Editing an antibody Fv against a helix-turn-helix regulator

The surface this antibody covers is a helix bearing both hydrophobic and charged side chains, the loop that follows it, a neighbouring helical patch and the tip of the C-terminal tail. It belongs to a helix-turn-helix transcriptional regulator from Actinomycetes.

Target: MEQPDRTDPGLAAVLHALGDPVRLDLVRRMAGNGECTCSPDGLGVPRSTLSNHWRILREAGITRTRRDGKARLMTLRRADLDTRFPGLLAAVLAENGRRTH

Starting design: VH: EVQLVESGGGLVQPGGSLRLSCAASGFTFSDYQMNWVRQAPGKGLEWVGQIQNKLYSYTTHYAESVKGRFTISRDDSKNSLYLQMNSLKTEDTAVYYCARFNWMSPPSGYWGQGTTVTVSS VL: DIVMTQTPLSLSVTPGQPASISCKSSQSLRDSLIFIALNWVLQKPGQSPQRLIYEASNRSSGVPDRFSGSGSGTDFTLKISRVEAEDVGVYYCMQGVGNPTFGQGTKLEIK

Co-folded model of the target and the binder:
């Protein structure tokens, strides 16, 4: 039996990535709003810390990044998460998702 | 390119009804919450209401001035947003805009050209 | 609902001079650990509104760097370092913490 080493992150990795207030805020915003950019600048956290949060979400398979000119746009991997973990994303959003901008 | 095109405006008597539509193109409509904003002649912008996407269970919210009279709906299969306006009052006279705006998408913040609703006797 | 109060409601500015618009909210606009739910919107004559500034201080794509936003909590400012003829229109602040609400608008004219 081969050790798994290149598969999509499992449930534990996804839950670990979601276990942070900043990352939950990022996910909630993208869930209602399609795409988001890598900034805004430093309103609540340093830029390097925010970049690390985006990396953690990307490496956990929760988001993907694409370029649009010079901008980097982040989106949720909604279909993948819903397929692999039915109901997970909806449950994560239910706590405070009644009204978001 | 992102486009939002409103339609269905017109002249209506007080107490009447009207249904506005907004056709969306150039983006994945089903991923976005959508808004209606209006502007009475010579006045400022007033948010009317919003409808969330499927992940937020299509939940709607309304300005107090329209609660109970206006209903927002959407059809993701048709890329369309709707505003059903009932029990119209003269103060509902405005240009009505369909808008996709949020805090997280800096190239977004798209507004349609608007459709005019006139409520008068 | 959160009340948004803009001052002044009207500005008449000589080209090349600075302009400043204040927006005060009835409660804090800090929406999350990292976000401030305050936007500035411009409606040029005869046009639909479009966003200038999001999250209090971030310029939308294509907005010249003479526009800047600042502030936090309940007090926000939009500044134009050198007003140009194309800057005429009505400027609105808008909050997104609760049900979105707009300020009354500030009409900018060239003197």
């Amino acid at each position: 039996m081969e050790q798994p080493d290149r598969t999509d992150p499992g449930l534990a990795a996804v839950l670990h990535a979601l276990g942070d207030p900043v990352r939950l805020d990022l996910v909630r915003r993208m869930a209602g709003n399609g795409e988001c950019t890598c900034s805004p600048d430093g309103l609540g956290v340093p830029r390097s810390t925010l970049s690390n949060h985006w990396r953690i979400l990307r490496e956990a398979g929760i988001t993907r990044t694409r370029r649009d000119g010079k901008a980097r746009l982040m989106t949720l991997r909604r279909a993948d998460l819903d397929t692999r973990f039915p109901g997970l994303l909806a449950a994560v959003l239910a706590e405070n998702g009644r009204r978001t901008h | 390119e992102v486009q939002l095109v409103e339609s269905g405006g017109g002249l209506v008597q007080p107490g009447g009804s009207l249904r506005l539509s907004c056709a969306a193109s150039g983006f994945t409509f089903s991923d976005y919450q959508m808004n209606w904003v209006r502007q009475a002649p010579g006045k400022g912008l007033e948010w009317v209401g919003q409808i969330q996407n499927k992940l937020y269970s299509y939940t709607t919210h309304y300005a107090e001035s329209v609660k109970g009279r206006f209903t927002i709906s959407r059809d993701d299969s048709k890329n369309s947003l709707y505003l059903q306006m009932n029990s119209l009052k003269t103060e509902d006279t405005a240009v009505y805009y369909c808008a996709r705006f949020n805090w997280m998408s800096p190239p977004s913040g798209y507004w349609g050209q608007g459709t005019t609703v006139t409520v008068s006797s | 609902d959160i009340v948004m109060t803009q001052t002044p409601l009207s500005l008449s500015v000589t080209p090349g001079q600075p302009a400043s618009i204040s927006c005060k909210s009835s409660q804090s606009l800090r929406d999350s650990l990292i976000f401030i739910a305050l936007n500035w919107v411009l409606q040029k004559p005869g046009q639909s509104p479009q966003r200038l500034i999001y999250e209090a201080s971030n310029r939308s794509s294509g907005v010249p760097d003479r526009f800047s936003g600042s502030g936090s909590g309940t007090d926000f400012t939009l500044k134009i370092s050198r007003v140009e003829a194309e800057d005429v229109g009505v400027y609105y602040c808008m909050q997104g913490v609760g049900n979105p609400t707009f300020g009354q608008g500030t009409k900018l004219e060239i003197k």

Numbering is sequential along each chain. Binder residues carry the label VH or VL, and unlabelled residues are the target's. At the outset, VL CDR1 lies along the helix, while the VH loops surround its end. Each step edits the best design so far. All structures and outcomes come from comparing computed models, not from measurement.

Step 1. According to the prediction, the variant with VH Q33Y, VL D31E and VL N99D binds worse than the starting design. VH Q33 hydrogen-bonds to G32, N33 and H101, VL D31 forms a salt bridge with R29, and VL N99 has no lasting partner. The variant cannot be placed reliably, so its contacts are unknown. We discard it.

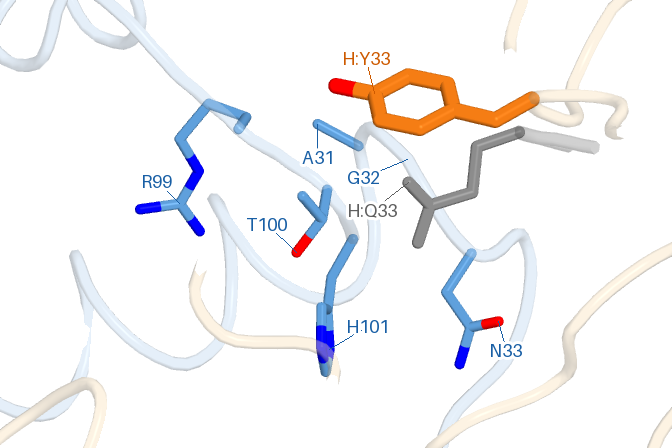
VH Q33Y near G32, N33 and H101, with the old side chain gray, the new one orange and target residues blue. Here and below, any dashes link polar atoms that lie close in one sampled model; the text goes by what most predictions agree on, which may be fewer bonds.

Step 2. The VH S105K, VL I34M variant probably binds much less strongly, as modelled. VH S105 only grazes N33 and E35, whereas VL I34 nestles against V22, L26 and V45. Flexible methionine may fit that hydrophobic patch less snugly, but no dependable structure emerges and either edit could be responsible. Neither is kept.

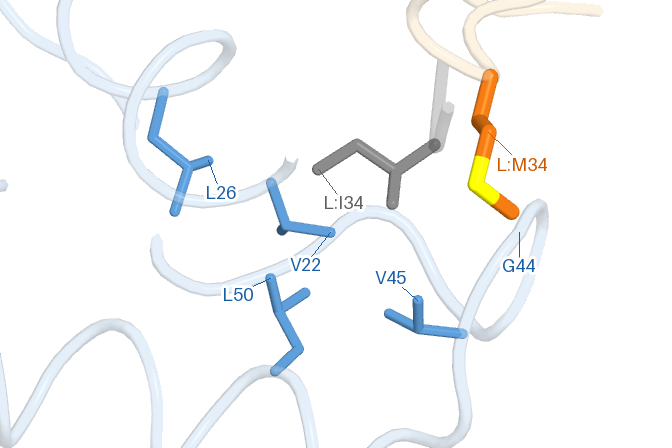
VL I34M laid onto the earlier pose, beside V22, L26 and V45.

Step 3. Scoring VL D31W, VL L33D and VL F35V suggests far poorer predicted binding. The original residues pair with R29, cover P21 and V22, and rest against L26 and R29, respectively. The new arrangement is uncertain, but removing a salt bridge, putting charge on a hydrophobic patch and shrinking an aromatic could each hurt. The starting design stays.

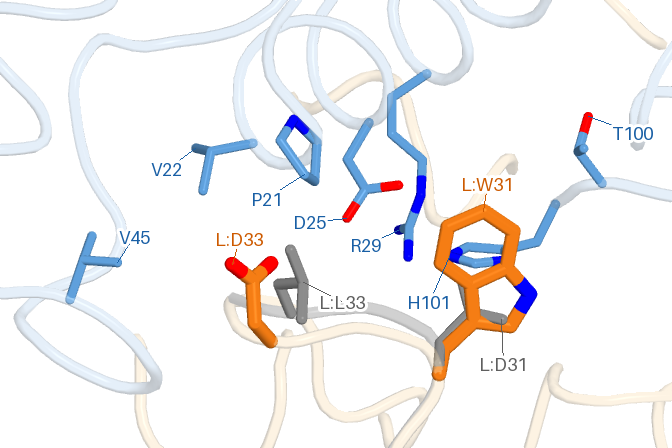
VL D31W and VL L33D laid onto the earlier pose, near P21, V22 and R29.

Step 4. According to the prediction, VH Q33Y with VL D31E binds worse, so we drop the pair. This repeats step 1 without VL N99D, showing that the decline does not need that edit. Again the binder's placement is unresolved. Bulky tyrosine may disturb the bonds around N33, or longer glutamate may misalign with R29 and H101.

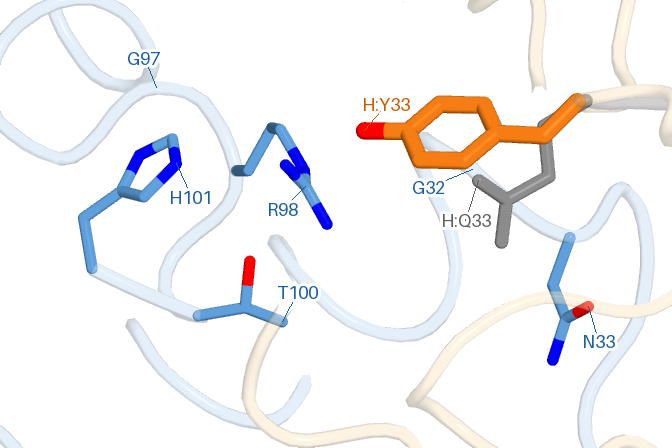
VH Q33Y among G32, N33, T100 and H101.

Step 5. The VH Q33Y, VH W103D, VH P106H variant is expected to bind less strongly and is set aside. VH W103 originally lies against H101 and VH P106 against T37; their replacements cannot be located with confidence. Every variant carrying VH Q33Y has fallen behind, which casts suspicion on it without isolating it.

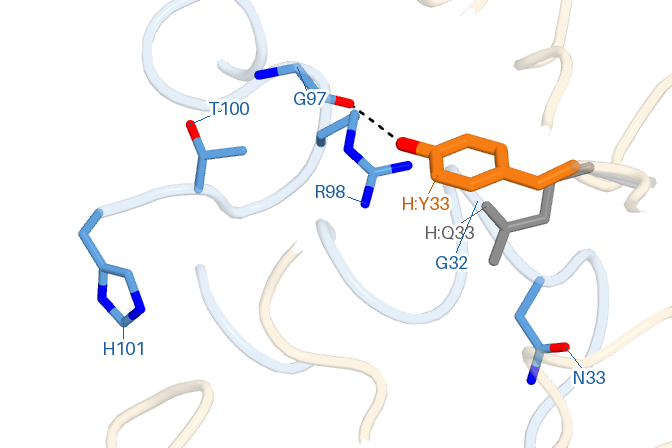
VH Q33Y with G32, N33, R98 and H101.

Step 6. Scoring VH Y56Q with VH W103Y suggests about the same predicted binding. VH Q56 loses the tyrosine's hydrogen bond to the R28 backbone and only skims A31 and G32. VH Y103 gives up a hydrogen bond to H101 but lies against both H101 and R29. Losses and gains may cancel, and we keep the starting design.

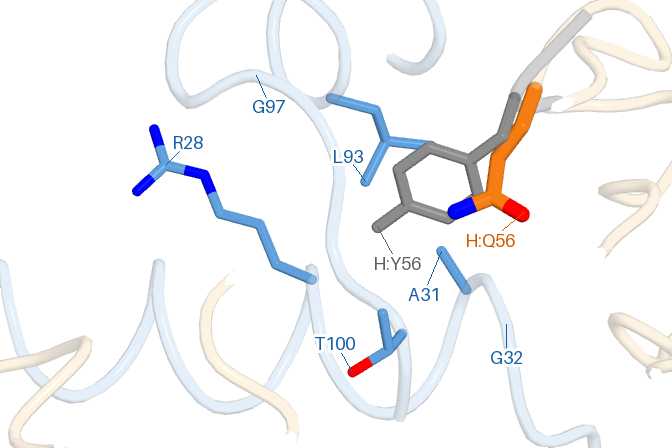
VH Y56Q beside R28, A31, G32 and L93.

Step 7. According to the prediction, VH L55V with VH S105Q binds about as well as the best design so far. Valine retains R78 but lets go of A31 and L93, suggesting that leucine's reach is dispensable. VH Q105, like the serine, merely brushes the loop around E35. Neither edit is adopted.

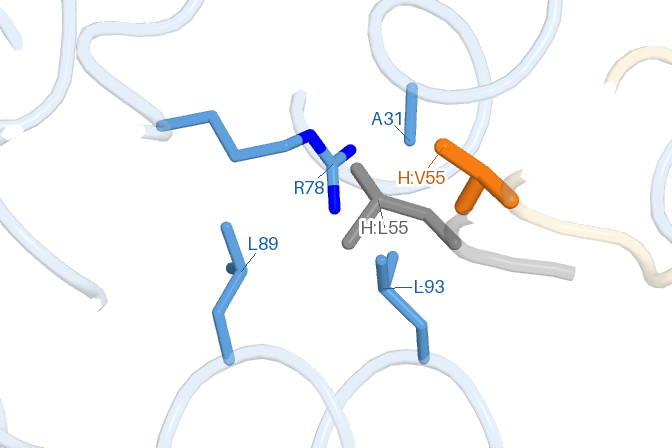
VH L55V near A31, R78 and L93.

Step 8. The VH Q52R, VH W103Q variant probably binds more strongly, by the model's estimate. VH Q52 hardly reaches T100, but the longer arginine hydrogen-bonds to the backbone of R99 and H101. VH Q103 surrenders tryptophan's hold on H101 and only grazes R29. Bonding to the tail's exposed backbone may outweigh that loss. Both edits carry forward.

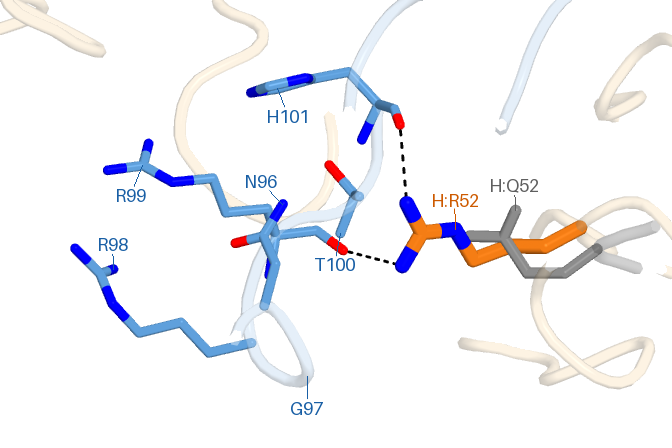
VH Q52R alongside R98, R99, T100 and H101.

Step 9. Scoring VH L55A with VH P107H suggests better predicted binding. Alanine largely withdraws from A31, R78 and L93, while histidine hydrogen-bonds to D68 where proline had no steady partner. VH N102 also gains bonds to the backbone of N33 and E35. These polar contacts may explain the gain, though neither edit can be credited alone. We keep both.

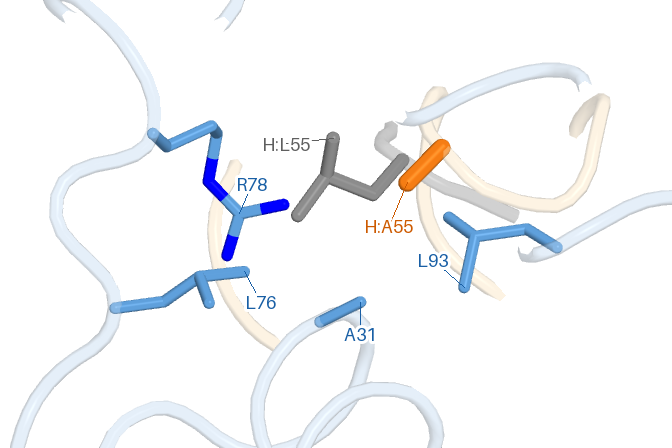
VH L55A facing A31, R78 and L93.

Step 10. According to the prediction, VH S105Y with VL I34P binds far worse than the best design so far. By now VH S105 hydrogen-bonds to E35, and VL I34 still covers V22, L26 and V45. Tyrosine may crowd the former site, or proline may distort VL CDR1, but there is no trustworthy structure to check. Both are dropped.

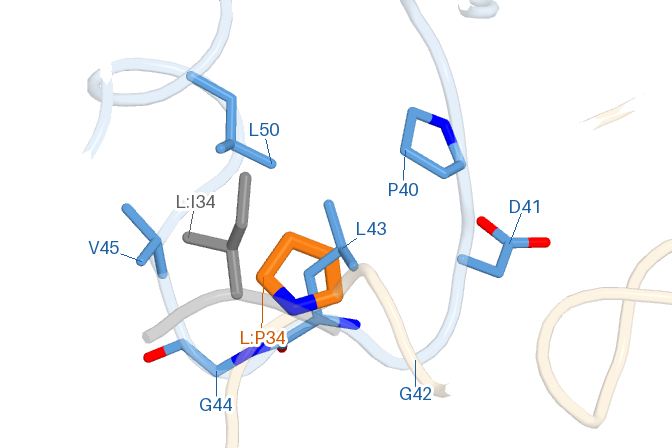
VL I34P laid onto the earlier pose, near L43, G44 and V45.

Step 11. The VH N53S, VH F101L, VL S57L variant is expected to bind much less strongly, and we reject it. VH N53 hydrogen-bonds to the A31 backbone, while the other two positions make only glancing contact. Serine may be too short to preserve that bond, although the modelled complex is too uncertain to confirm this.

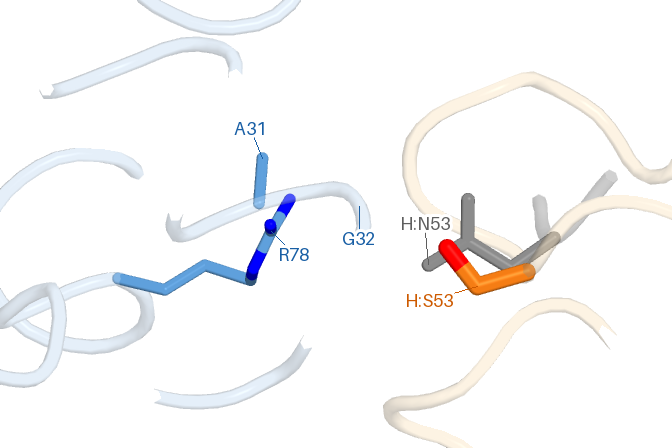
VH N53S beside A31, G32 and R78.

Step 12. Scoring VH K54E, VH F101L and VL P100G suggests better predicted binding. VH E54 forms a salt bridge with R78, which the like-charged lysine never steadily engaged. VH L101 lightly meets T100 and H101 instead of N33. VL G100 turns a faint contact into a backbone hydrogen bond with T100, plausibly because glycine has the amide hydrogen that proline lacks. VH Q33, VH W47 and VH Q50 gain tail contacts too, while VH D31 loses its salt bridge to R78. All three edits carry forward, so VH F101L is tolerable in this company.

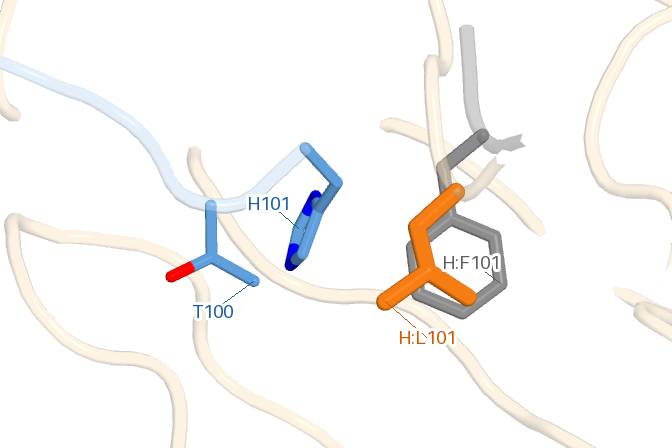
VH F101L next to T100 and H101.

Step 13. According to the prediction, the VH N35Q, VH S105Y, VH P106S variant binds far worse. VH Q35 loses asparagine's bond to the T100 backbone, and VH S106 loosens the contact with T37. Tyrosine settles against E35, apparently too little compensation as other contacts with R98, R99 and T100 disappear. We stay with the step 12 design.

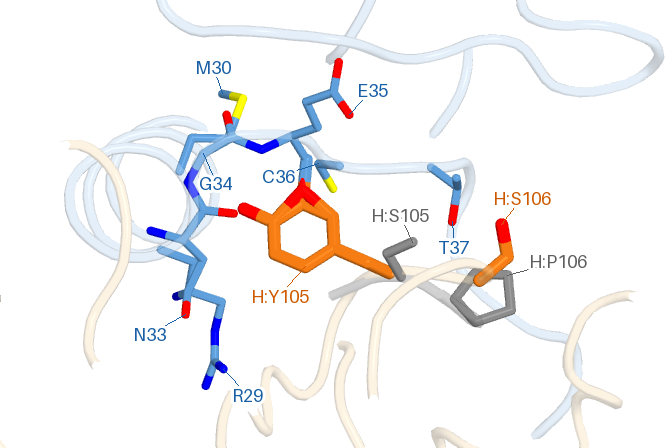
VH S105Y and VH P106S along E35, C36 and T37.

Step 14. The VH Y56L, VL I36Y, VL E55Q variant probably binds less strongly, as computed. Leucine still covers A31 and L93 but loses the hydrogen bond to R28. VL Y36 trades a backbone bond with R99 for contact with L43, and neutral VL Q55 forfeits the salt bridge to R99. Hydrophobic contact seems a poor substitute for these polar links, and the edits are discarded.

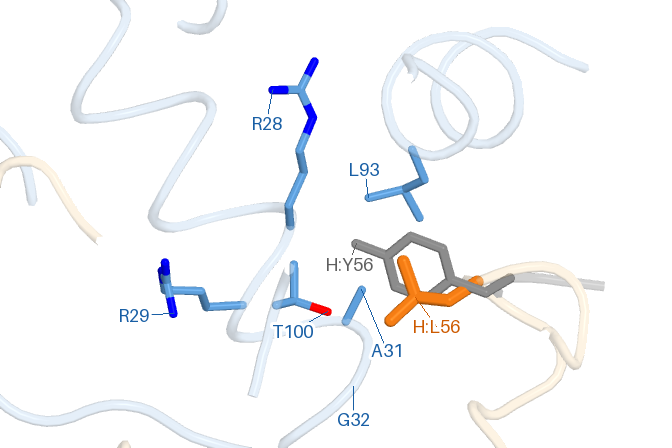
VH Y56L near R28, A31 and L93.

Step 15. Scoring VH Q33G with VH E54K suggests poorer predicted binding. Glycine preserves the backbone bond to G32 but has no side chain to reach R99. Restoring lysine breaks that position's salt bridge with R78, although VH D31 resumes its own. Either loss could matter, and neither edit stays.

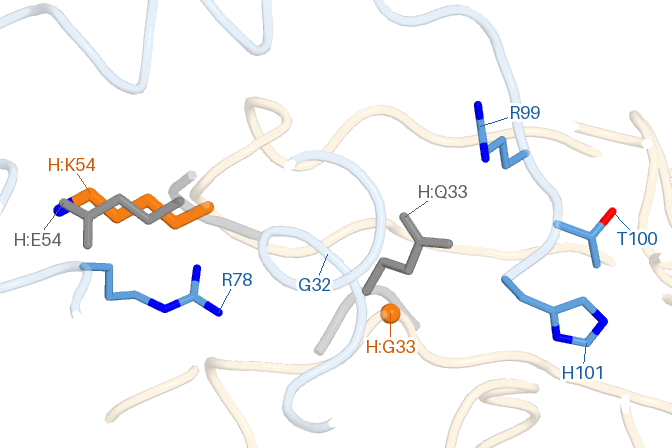
VH Q33G and VH E54K with G32, R78 and R99.

Step 16. According to the prediction, VH R52G with VH S105I binds worse, so we leave it behind. VH R52 now rests against R98, a contact glycine cannot maintain, and other tail contacts vanish with it. Isoleucine adds packing against E35 and C36. As in step 13, extra bulk here does not seem to repay a loosened tail.

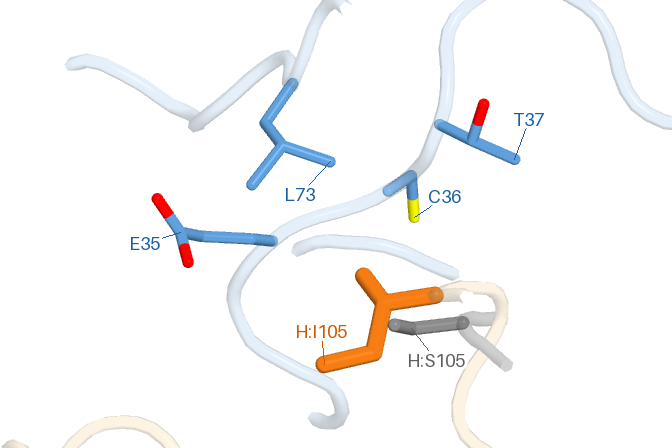
VH S105I beside E35, C36 and T37.

Step 17. The VH Q33D, VH N102I variant is expected to bind less strongly. The shorter aspartate holds G32 but loses R99. Isoleucine cannot reproduce asparagine's hydrogen bond to the G32 backbone, and lies against H101 instead of N33. VH W47 and VH Q50 also lose tail contacts, suggesting a wider disturbance. We keep neither edit.

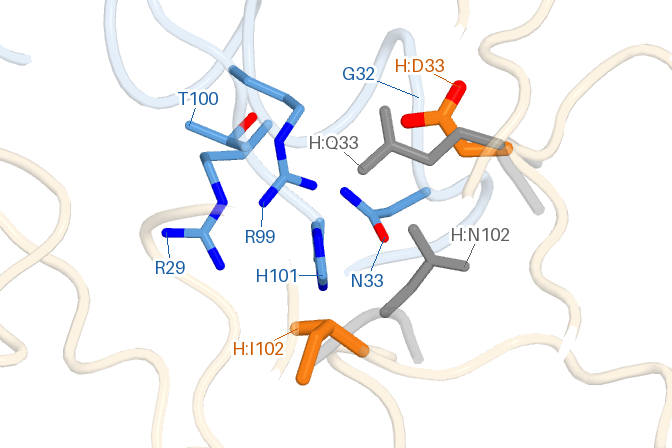
VH N102I and VH Q33D among G32, N33, R99 and H101.

Step 18. Scoring VH D31S with VH A55K suggests far poorer predicted binding, and both are rejected. Serine retains the backbone bond to G34 and adds one to R78. Where alanine touched R78, lysine pairs with D82 and lies along L89 and L93. The salt bridge from VH E54 to R78 breaks, perhaps disturbed by the added positive charge, but the contacts do not explain so large a drop.

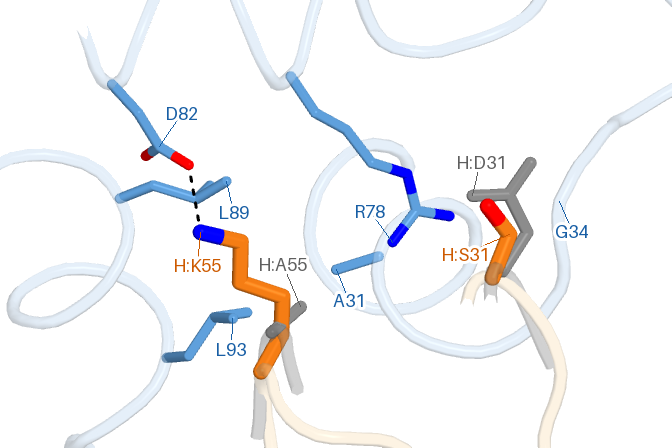
VH D31S and VH A55K near G34, R78, D82 and L93.

The best design overall is that of step 12, carrying VH Q52R, VH K54E, VH L55A, VH F101L, VH W103Q, VH P107H and VL P100G. It is predicted to bind far better than the start, with a confidently modelled interface.

Final design: VH: EVQLVESGGGLVQPGGSLRLSCAASGFTFSDYQMNWVRQAPGKGLEWVGQIRNEAYSYTTHYAESVKGRFTISRDDSKNSLYLQMNSLKTEDTAVYYCARLNQMSPHSGYWGQGTTVTVSS VL: DIVMTQTPLSLSVTPGQPASISCKSSQSLRDSLIFIALNWVLQKPGQSPQRLIYEASNRSSGVPDRFSGSGSGTDFTLKISRVEAEDVGVYYCMQGVGNGTFGQGTKLEIK

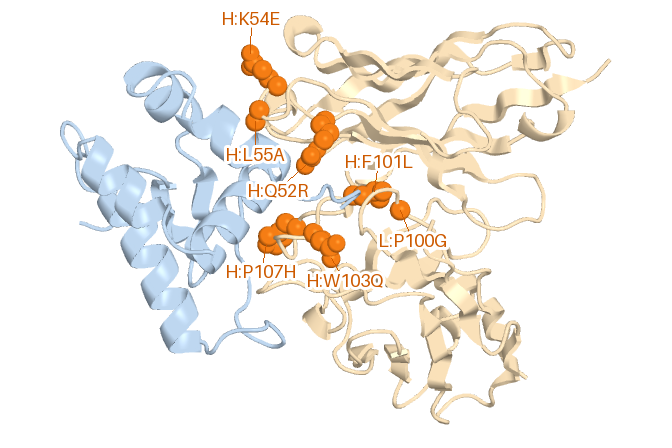
The whole final complex, with the target pale blue, the binder pale orange and side chains that differ from the start as orange spheres.

What does this target want from a binder? Because the edits came in groups, preferences at single positions are inferences. Above all, the predictions favor a polar network around the tail from R98 to H101. VH Q33, VH N35 and VH Q50 supply hydrogen-bonding amides, VH R52 lays a long side chain against R98, and VL G96, VL G98 and VL G100 offer their backbones.

They also favor acids opposite the target's arginines: VH E54 at R78, VL D31 at R29 and R99, and VL E55 at R99. The patch of P21, V22, L26 and L43 suits hydrophobic VL L33, VL I34 and VL F35, while the backbone at the helix end suits hydrogen bonding from VH N53, VH Y56 and VH N102.

The predictions disfavor combinations that replace VH Q33, disrupt the hydrophobic tip of VL CDR1, or put lysine near R78. Added packing is best avoided when it costs hydrogen bonds to the tail.